# Minibinder substitutions against a GIY-YIG domain-containing protein

The target is a GIY-YIG domain-containing protein from Bacillales.

Target sequence: MINIEIPKRSLSIPVSEIHKVSSDSGVYFMRDSNGEIVYIGESLNLKKRLTKHMAGKSSTTKRFYHMFHSIDVLYCDRKDRKIYELYAINLFNPIGNVDGNESVSKVELKKRREDWIRSL

Starting binder sequence: DELLQQLISALRVQVSDAPGNKEATRVFAEVDAINTEFLKEKSPAERQALKNILKELAIEILDALDASQ

The two are predicted to dock like this:
């Protein structure tokens, strides 16, 4: 029987402290101000990828990255990163990961973004 | 107000990177004008009114940018 678990996070930081993330391989979990996971991704260079997201330069998140409040990081072997990412996306079903998702998820993401903006 | 200003700054970059999106460009010009007034010393009622306008315009810009996907 296969029992797959996501390893414990290596690092949990506010988005203002992404400089603390090393240039290692792994998986990252973007959380909003309520602590909900809203986006999950992977990279061979986590510092570079997270810096790109928070600069608004990633095409996958540039329309909602301002919602990110904190980041969890899981450093892992490069061969494992995509398996962990896929499993985590299926486990947490983050609203910002629209890959293979229904168009309903896109509508819901827009609504969450509107709600966040109106709450400012 | 810090988060709202961060949002406006991000939208300025994204609109400038999409100069062919005339709707987003048009709406952002309104954001610029309203934000200039918002940053001045205002009464609480005036500040809230300007803030509400900025929020709705920001939503409109994001929708316009999404439509050009």
């Amino acid at each position: 029987m296969i029992n797959i678990e996501i390893p414990k996070r290596s690092l949990s930081i506010p988005v203002s402290e992404i400089h603390k993330v090393s240039s290692d391989s792994g998986v990252y979990f973007m959380r909003d101000s309520n602590g909900e996971i809203v986006y999950i991704g992977e990279s061979l260079n986590l510092k570079k990828r997270l810096t790109k997201h928070m600069a608004g330069k990633s095409s996958t998140t540039k329309r909602f990255y301002h919602m990110f409040h904190s980041i969890d990081v899981l450093y892992c072997d490069r061969k494992d990163r995509k398996i962990y990412e896929l499993y985590a996306i299926n486990l947490f079903n983050p609203i910002g990961n629209v890959d293979g998702n229904e168009s309903v998820s896109k509508v819901e993401l827009k609504k969450r973004r509107e709600d966040w903006i109106r709450s400012l | 107000d810090e988060l709202l200003q961060q949002l406006i700054s991000a939208l300025r970059v994204q609109v400038s990177d999409a100069p062919g999106n005339k709707e987003a460009t048009r709406v952002f010009a309104e954001v610029d004008a309203i934000n200039t007034e918002f940053l001045k010393e205002k009464s609480p009622a005036e500040r809230q009114a300007l803030k509400n306008i900025l929020k709705e315009l920001a939503i409109e810009i994001l929708d316009a940018l999404d439509a050009s996907q």

Every structure and every verdict on binding here comes from computation, not measurement.

## The binder's first and third helices

Is it beneficial, detrimental or neutral to give the binder methionine in place of Lys55, arginine in place of Ile59 and glutamine in place of Asp63? Detrimental, by prediction. Together these substitutions remove two charges from helix 3 and put a new one at a hydrophobic position. Neither the starting design nor the mutant can be placed reliably on the target, so contacts cannot explain the loss. The starting design is kept.

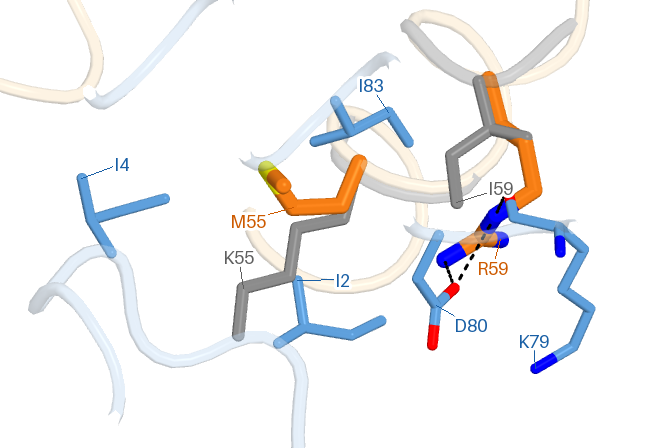
Methionine in place of Lys55 and arginine in place of Ile59 near target Lys79, Asp80 and Ile83, with the old binder laid onto the new pose, old side chains in gray, new ones in orange and target residues in blue. Dashes in these pictures mark polar contacts in a single prediction; the discussion ignores those that don't recur across predictions.

Is glutamate in place of the binder's Asp66 bad news for binding? No, the predicted effect is neutral. Where the starting design has no dependable contacts, Glu66 in helix 3 forms a salt bridge with target Arg113. Glutamate keeps the negative charge and adds one carbon of reach, which may be why the two perform alike. The substitution is not carried forward.

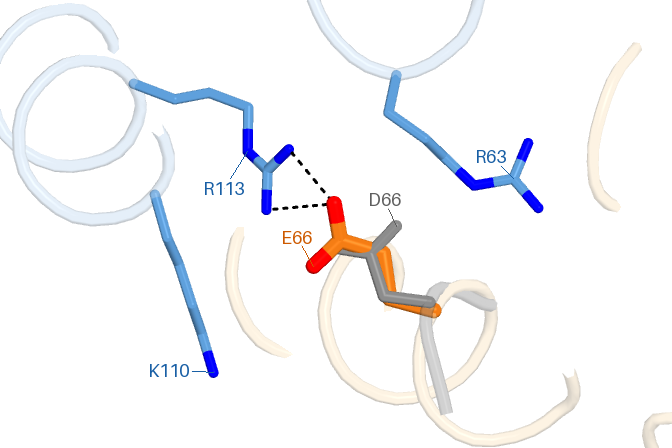
Glutamate in place of Asp66, with target Arg63, Lys110 and Arg113.

Suppose the binder has tryptophan in place of Leu3, glycine in place of Lys55 and tyrosine in place of Leu65. Is that an upgrade? No, it is a predicted downgrade. The binding arrangement is uncertain before and after. Glycine may loosen helix 3, or the large rings in helices 1 and 3 may fit poorly, but this mutant cannot separate those possibilities.

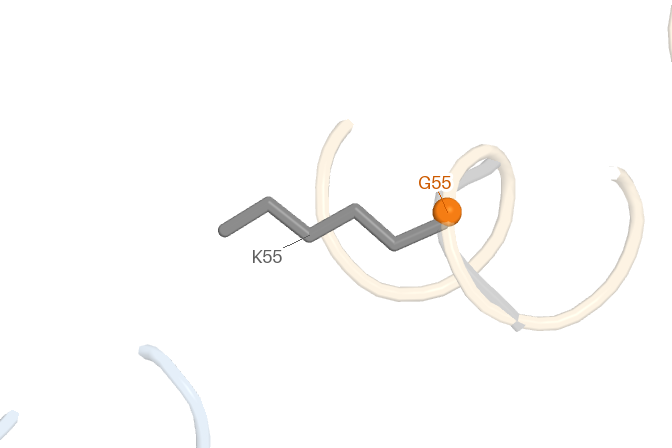
Glycine in place of Lys55, with the old binder laid onto the new pose and no target residue close enough to draw.

How do threonine in place of Leu7 and tyrosines in place of Leu62 and Asp63 alter the way the binder recognises the target? Predicted recognition worsens. Helix 1 trades a leucine for a smaller, more polar residue that is less suited to a helix, while helix 3 gains two neighbouring rings and loses a charge. There are no trustworthy contacts to show which change matters.

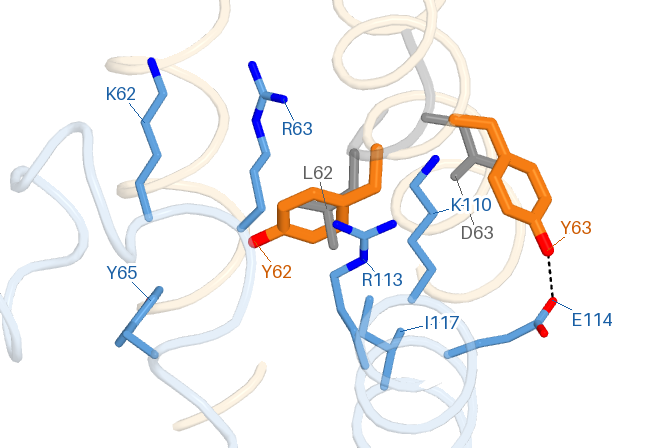
Tyrosines in place of Leu62 and Asp63, with target residues including Arg63, Lys110, Arg113 and Ile117.

Does aspartate in place of the binder's Leu4 help, hurt or make no difference? It hurts predicted binding. Neither version settles into a clear position on the target. Aspartate is short and charged, so one possible cost is the loss of hydrophobic packing that leucine could provide around helix 1.

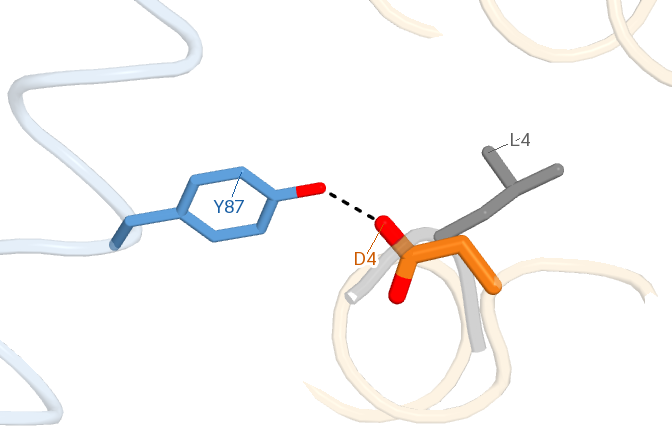
Aspartate in place of Leu4 near target Tyr87, with the old binder laid onto the new pose.

Do serine in place of Leu3, isoleucine in place of Gln14 and phenylalanine in place of Glu56 spell trouble for the binder? Yes, binding is expected to suffer. The start of helix 1 loses a hydrophobic side chain, while two polar positions, in helices 1 and 3, become hydrophobic. With the binder's placement still unresolved, the cause stays open.

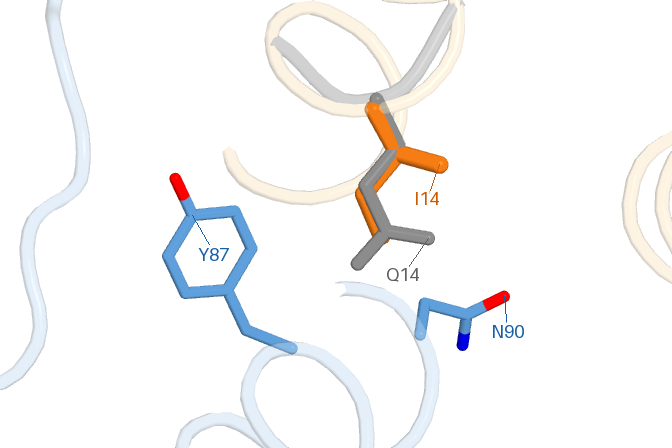
Isoleucine in place of Gln14 near target Tyr87 and Asn90, with the old binder laid onto the new pose.

Would glutamine in place of the binder's Ile59 be a step up? No, the prediction is a step down. Neither design offers reliable contacts to compare. Still, this lone substitution suggests that a hydrophobic side chain is useful here in helix 3, which also fits the earlier mutant containing Arg59. The starting sequence remains the best design so far.

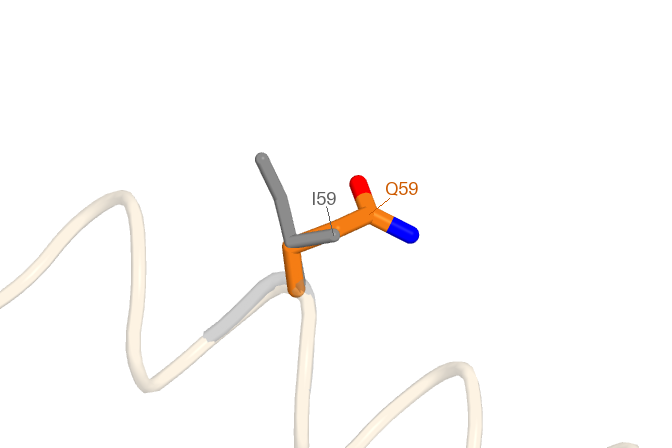
Glutamine in place of Ile59, with the old binder laid onto the new pose and no target residue within drawing range.

What happens to recognition when the binder has arginine in place of Gln6, asparagine in place of Gln14 and phenylalanine in place of Leu62? Predicted recognition improves greatly, and an uncertain placement gives way to a defined interface. In helix 1, Arg6 hydrogen-bonds to the backbone of target Phe68. Binder Asn14 rests against target Lys62 and forms hydrogen bonds with that residue's backbone and with target Arg63. In helix 3, Phe62 nestles among target Arg63, His66, Arg113 and Ile117.

The two polar side chains appear well matched to the target's loop backbone, and a flat aromatic ring can lie against arginine and histidine as well as isoleucine. Because the substitutions arrive together, none can take the credit alone. All three are carried forward in the best design so far.

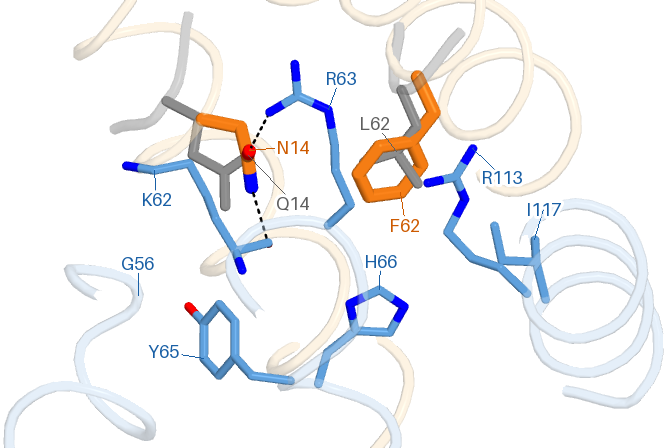
Phenylalanine in place of Leu62 and asparagine in place of Gln14, with target residues including Lys62, Arg63, His66, Arg113 and Ile117.

## Around the target's Leu120 and Gly56

Which word fits a binder with arginine in place of Leu3, methionine in place of Lys51 and arginine in place of Leu65: better, worse or unchanged? Worse, and by a large predicted margin. In the best design so far, Leu3 lies against target Trp116 and Leu120. On helix 3, Lys51 also meets target Leu120, and Leu65 just grazes target Arg63. The mutant has no clear binding arrangement. Its new arginines would bring charge to a hydrophobic patch and to the neighbourhood of a target arginine, both plausible penalties, though neither is tested alone.

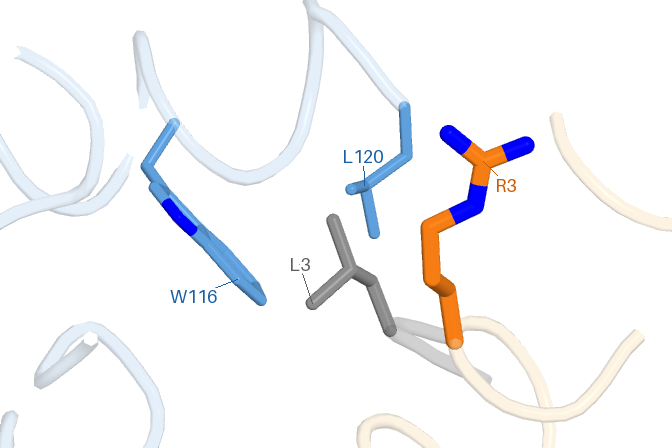
Arginine in place of Leu3 beside target Trp116 and Leu120, with the mutant laid onto the earlier design's pose.

Is lysine in place of the binder's Val13 bad news? Yes, predicted binding suffers badly. Val13 in helix 1 sits against Gly56 in a target loop, and with lysine the binder can no longer be placed with confidence. Glycine has no side chain, so this contact is a close approach to the target's backbone. A compact valine probably fits there better than a long, positive lysine, especially with target Lys57 and Lys62 nearby.

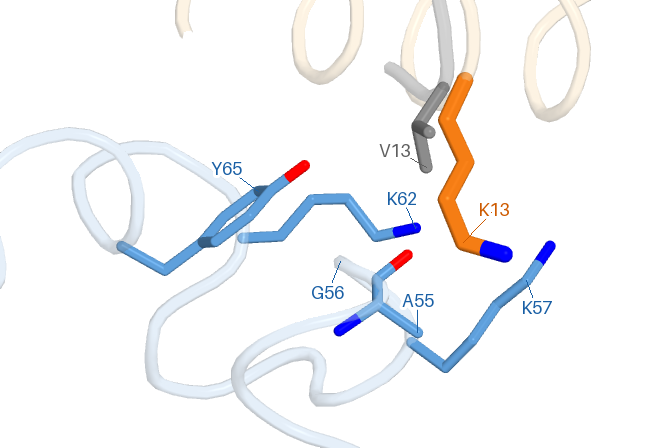
Lysine in place of Val13 near target Gly56, Lys57 and Lys62, with the mutant laid onto the earlier design's pose.

Suppose the binder takes phenylalanines in place of Leu3 and Lys51, plus methionine in place of Lys55. Would that be an upgrade? No, it is a steep predicted downgrade. Beforehand, Leu3 touches target Trp116 and Leu120, and binder Lys51 touches that same leucine. Binder Lys55 runs along target Ile117, Arg118 and Leu120, hydrogen-bonding to the backbone of the last two. Afterwards, no dependable interface remains. Methionine can mimic lysine's hydrocarbon stem but cannot donate those hydrogen bonds. That may contribute, as may crowding by either new ring.

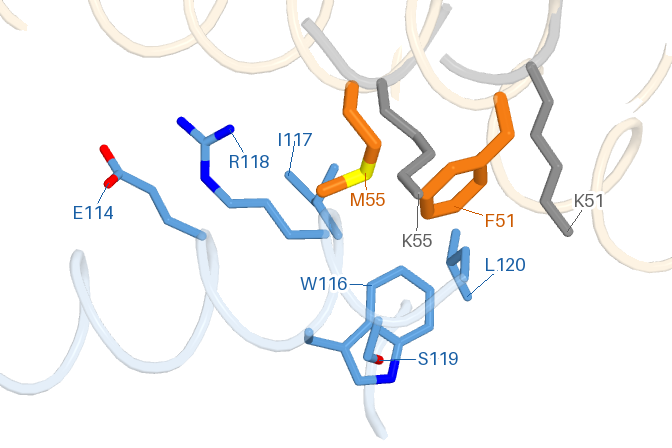
Methionine in place of Lys55 and phenylalanine in place of Lys51 near target Ile117, Arg118 and Leu120, with the mutant laid onto the earlier design's pose.

## Contacts near the binder's termini

Is valine in place of the binder's Asp66 beneficial, detrimental or neutral? Strongly detrimental, according to the prediction. Asp66 forms salt bridges with target Arg63 and Arg113, whereas the valine mutant lacks a well-defined position on the target. Valine cannot pair with either arginine, so the missing negative charge is a likely cause. That reading fits the tolerance of glutamate in the starting design. Asp66 stays.

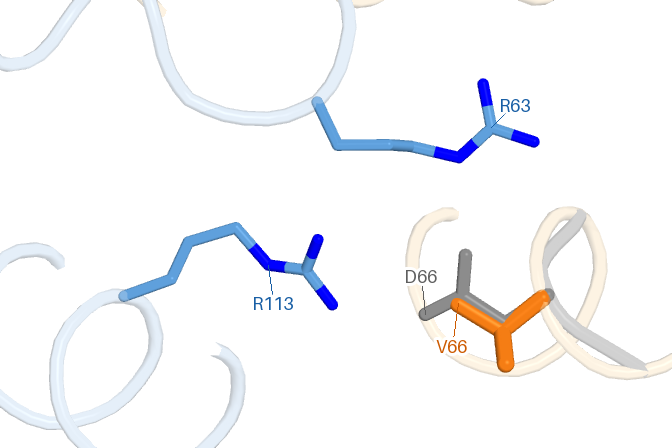
Valine in place of Asp66 beside target Arg63 and Arg113, with the mutant laid onto the earlier design's pose.

How does proline in place of Leu3 alter the way the binder recognises the target? Modelled recognition improves. Leu3 contacts target Trp116 and Leu120, while Pro3 keeps only the tryptophan, so the contacts alone do not explain the gain. Proline disrupts the middle of a helix but is often comfortable in its first turn, and here it may steady the start of helix 1 while offering a small nonpolar ring to the tryptophan. This mutant becomes the best design so far.

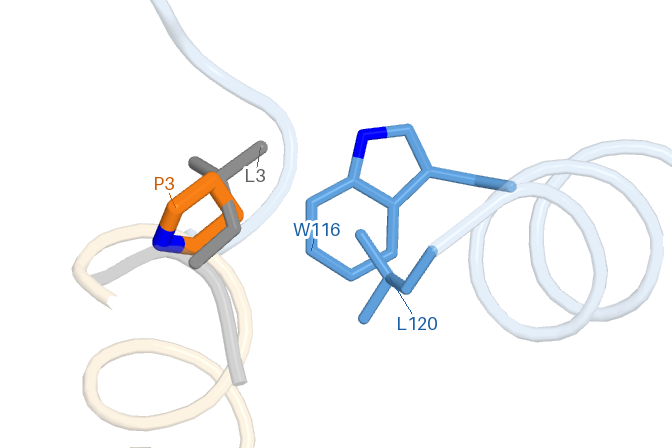
Proline in place of Leu3, with target Trp116 and Leu120.

## The binder's loop and third helix

Is alanine in place of the binder's Lys40 helpful, harmful or neutral? Neutral, in the computed comparison. This loop position makes no lasting contact with the target as either lysine or alanine, which is consistent with the lack of effect. The best design so far keeps Lys40.

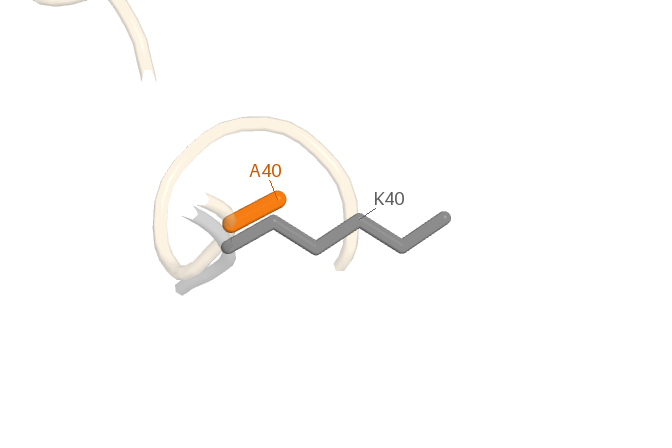
Alanine in place of Lys40, with no target residue near enough to show.

Does binding suffer with lysine in place of the binder's Leu57? No, predicted binding rises. Neither side chain at this helix 3 position steadily touches the target, so direct contacts give no explanation. An indirect effect on the binder's fold or surface charge is possible. Lys57 is carried forward in the best design so far.

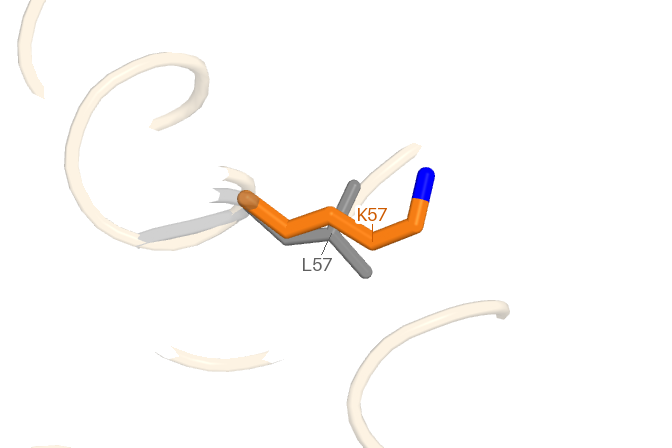
Lysine in place of Leu57, with no target residue close enough to draw.

Would glutamine in place of the binder's Asp66 be an upgrade? No, it is a large predicted downgrade. Aspartate pairs with target Arg63 and Arg113, but with glutamine the whole binding arrangement becomes uncertain. Glutamine can form hydrogen bonds yet carries no charge. Taken with the valine and glutamate mutants, this suggests that the position needs a negative charge and that polarity alone is not enough.

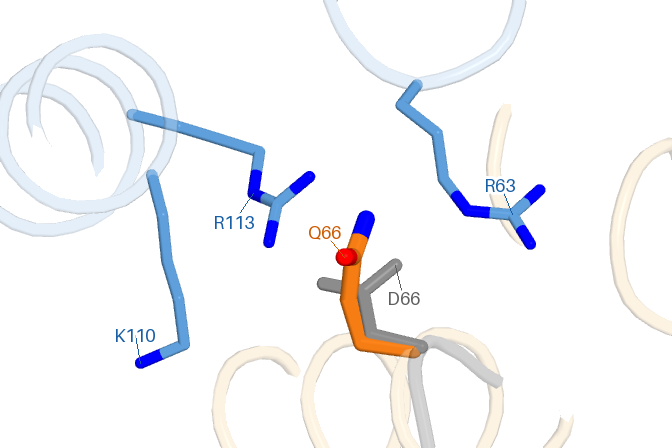
Glutamine in place of Asp66 near target Arg63, Lys110 and Arg113, with the mutant laid onto the earlier design's pose.

How does serine in place of the binder's Glu56 affect recognition? Predicted recognition is essentially unchanged. Glu56 in helix 3 forms a salt bridge with target Arg118, while the shorter serine makes no persistent contact. The bridge apparently contributes little, perhaps because water serves both charges about as well as they serve each other. Glu56 is retained.

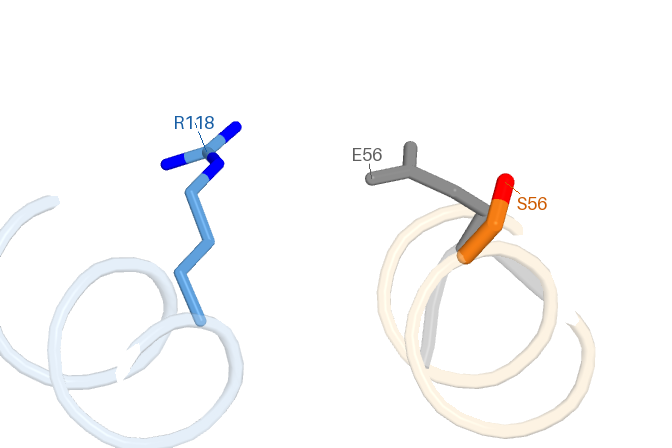
Serine in place of Glu56, with target Arg118.

## What this target wants from a binder

The best design overall is: DEPLQRLISALRVNVSDAPGNKEATRVFAEVDAINTEFLKEKSPAERQALKNILKEKAIEIFDALDASQ

It has proline in place of Leu3, arginine in place of Gln6, asparagine in place of Gln14, lysine in place of Leu57 and phenylalanine in place of Leu62. Its interface is modelled with confidence, and its predicted binding is far better than that of the starting design.

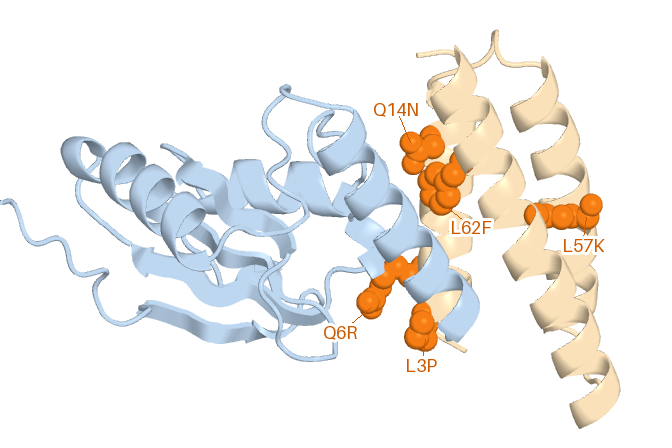
The whole final complex, with the target in pale blue, the binder in pale orange and side chains that differ from the start as orange spheres.

The predictions favor an interface carried by binder helices 1 and 3. On helix 1, nonpolar side chains supply the packing: Pro3 against target Trp116, Leu7 against target His66, Trp116 and Ile117, Ala10 against target Tyr65 and His66, and a compact Val13 against target Gly56. Binder Arg6 and Asn14 hydrogen-bond to the target's loops, and binder Asp17 forms salt bridges with target Lys57 and Lys62. Ala10 and Asp17 are never varied, so their roles rest on the modelled structure alone.

On helix 3, the favored pattern is a lysine at 55 that reaches the backbone of target Arg118 and Leu120, a hydrophobic residue at 59 against target Glu114, Ile117 and Arg118, and an acid at 66 to pair with target Arg63 and Arg113. Binder Phe62 lies against those same two arginines, though its benefit is seen only together with Arg6 and Asn14. Away from the contacts, lysine is preferred to leucine at binder position 57.

The predictions argue most clearly against removing the charge at binder position 66 or putting lysine at 13. Aspartate at 4 and glutamine at 59 also do worse in the starting design. Every mutant that replaces Lys55 loses ground, although always alongside other substitutions. Salt bridges differ in their apparent worth: the binder can give up the one from Glu56 at little predicted cost, but should keep those from Asp66.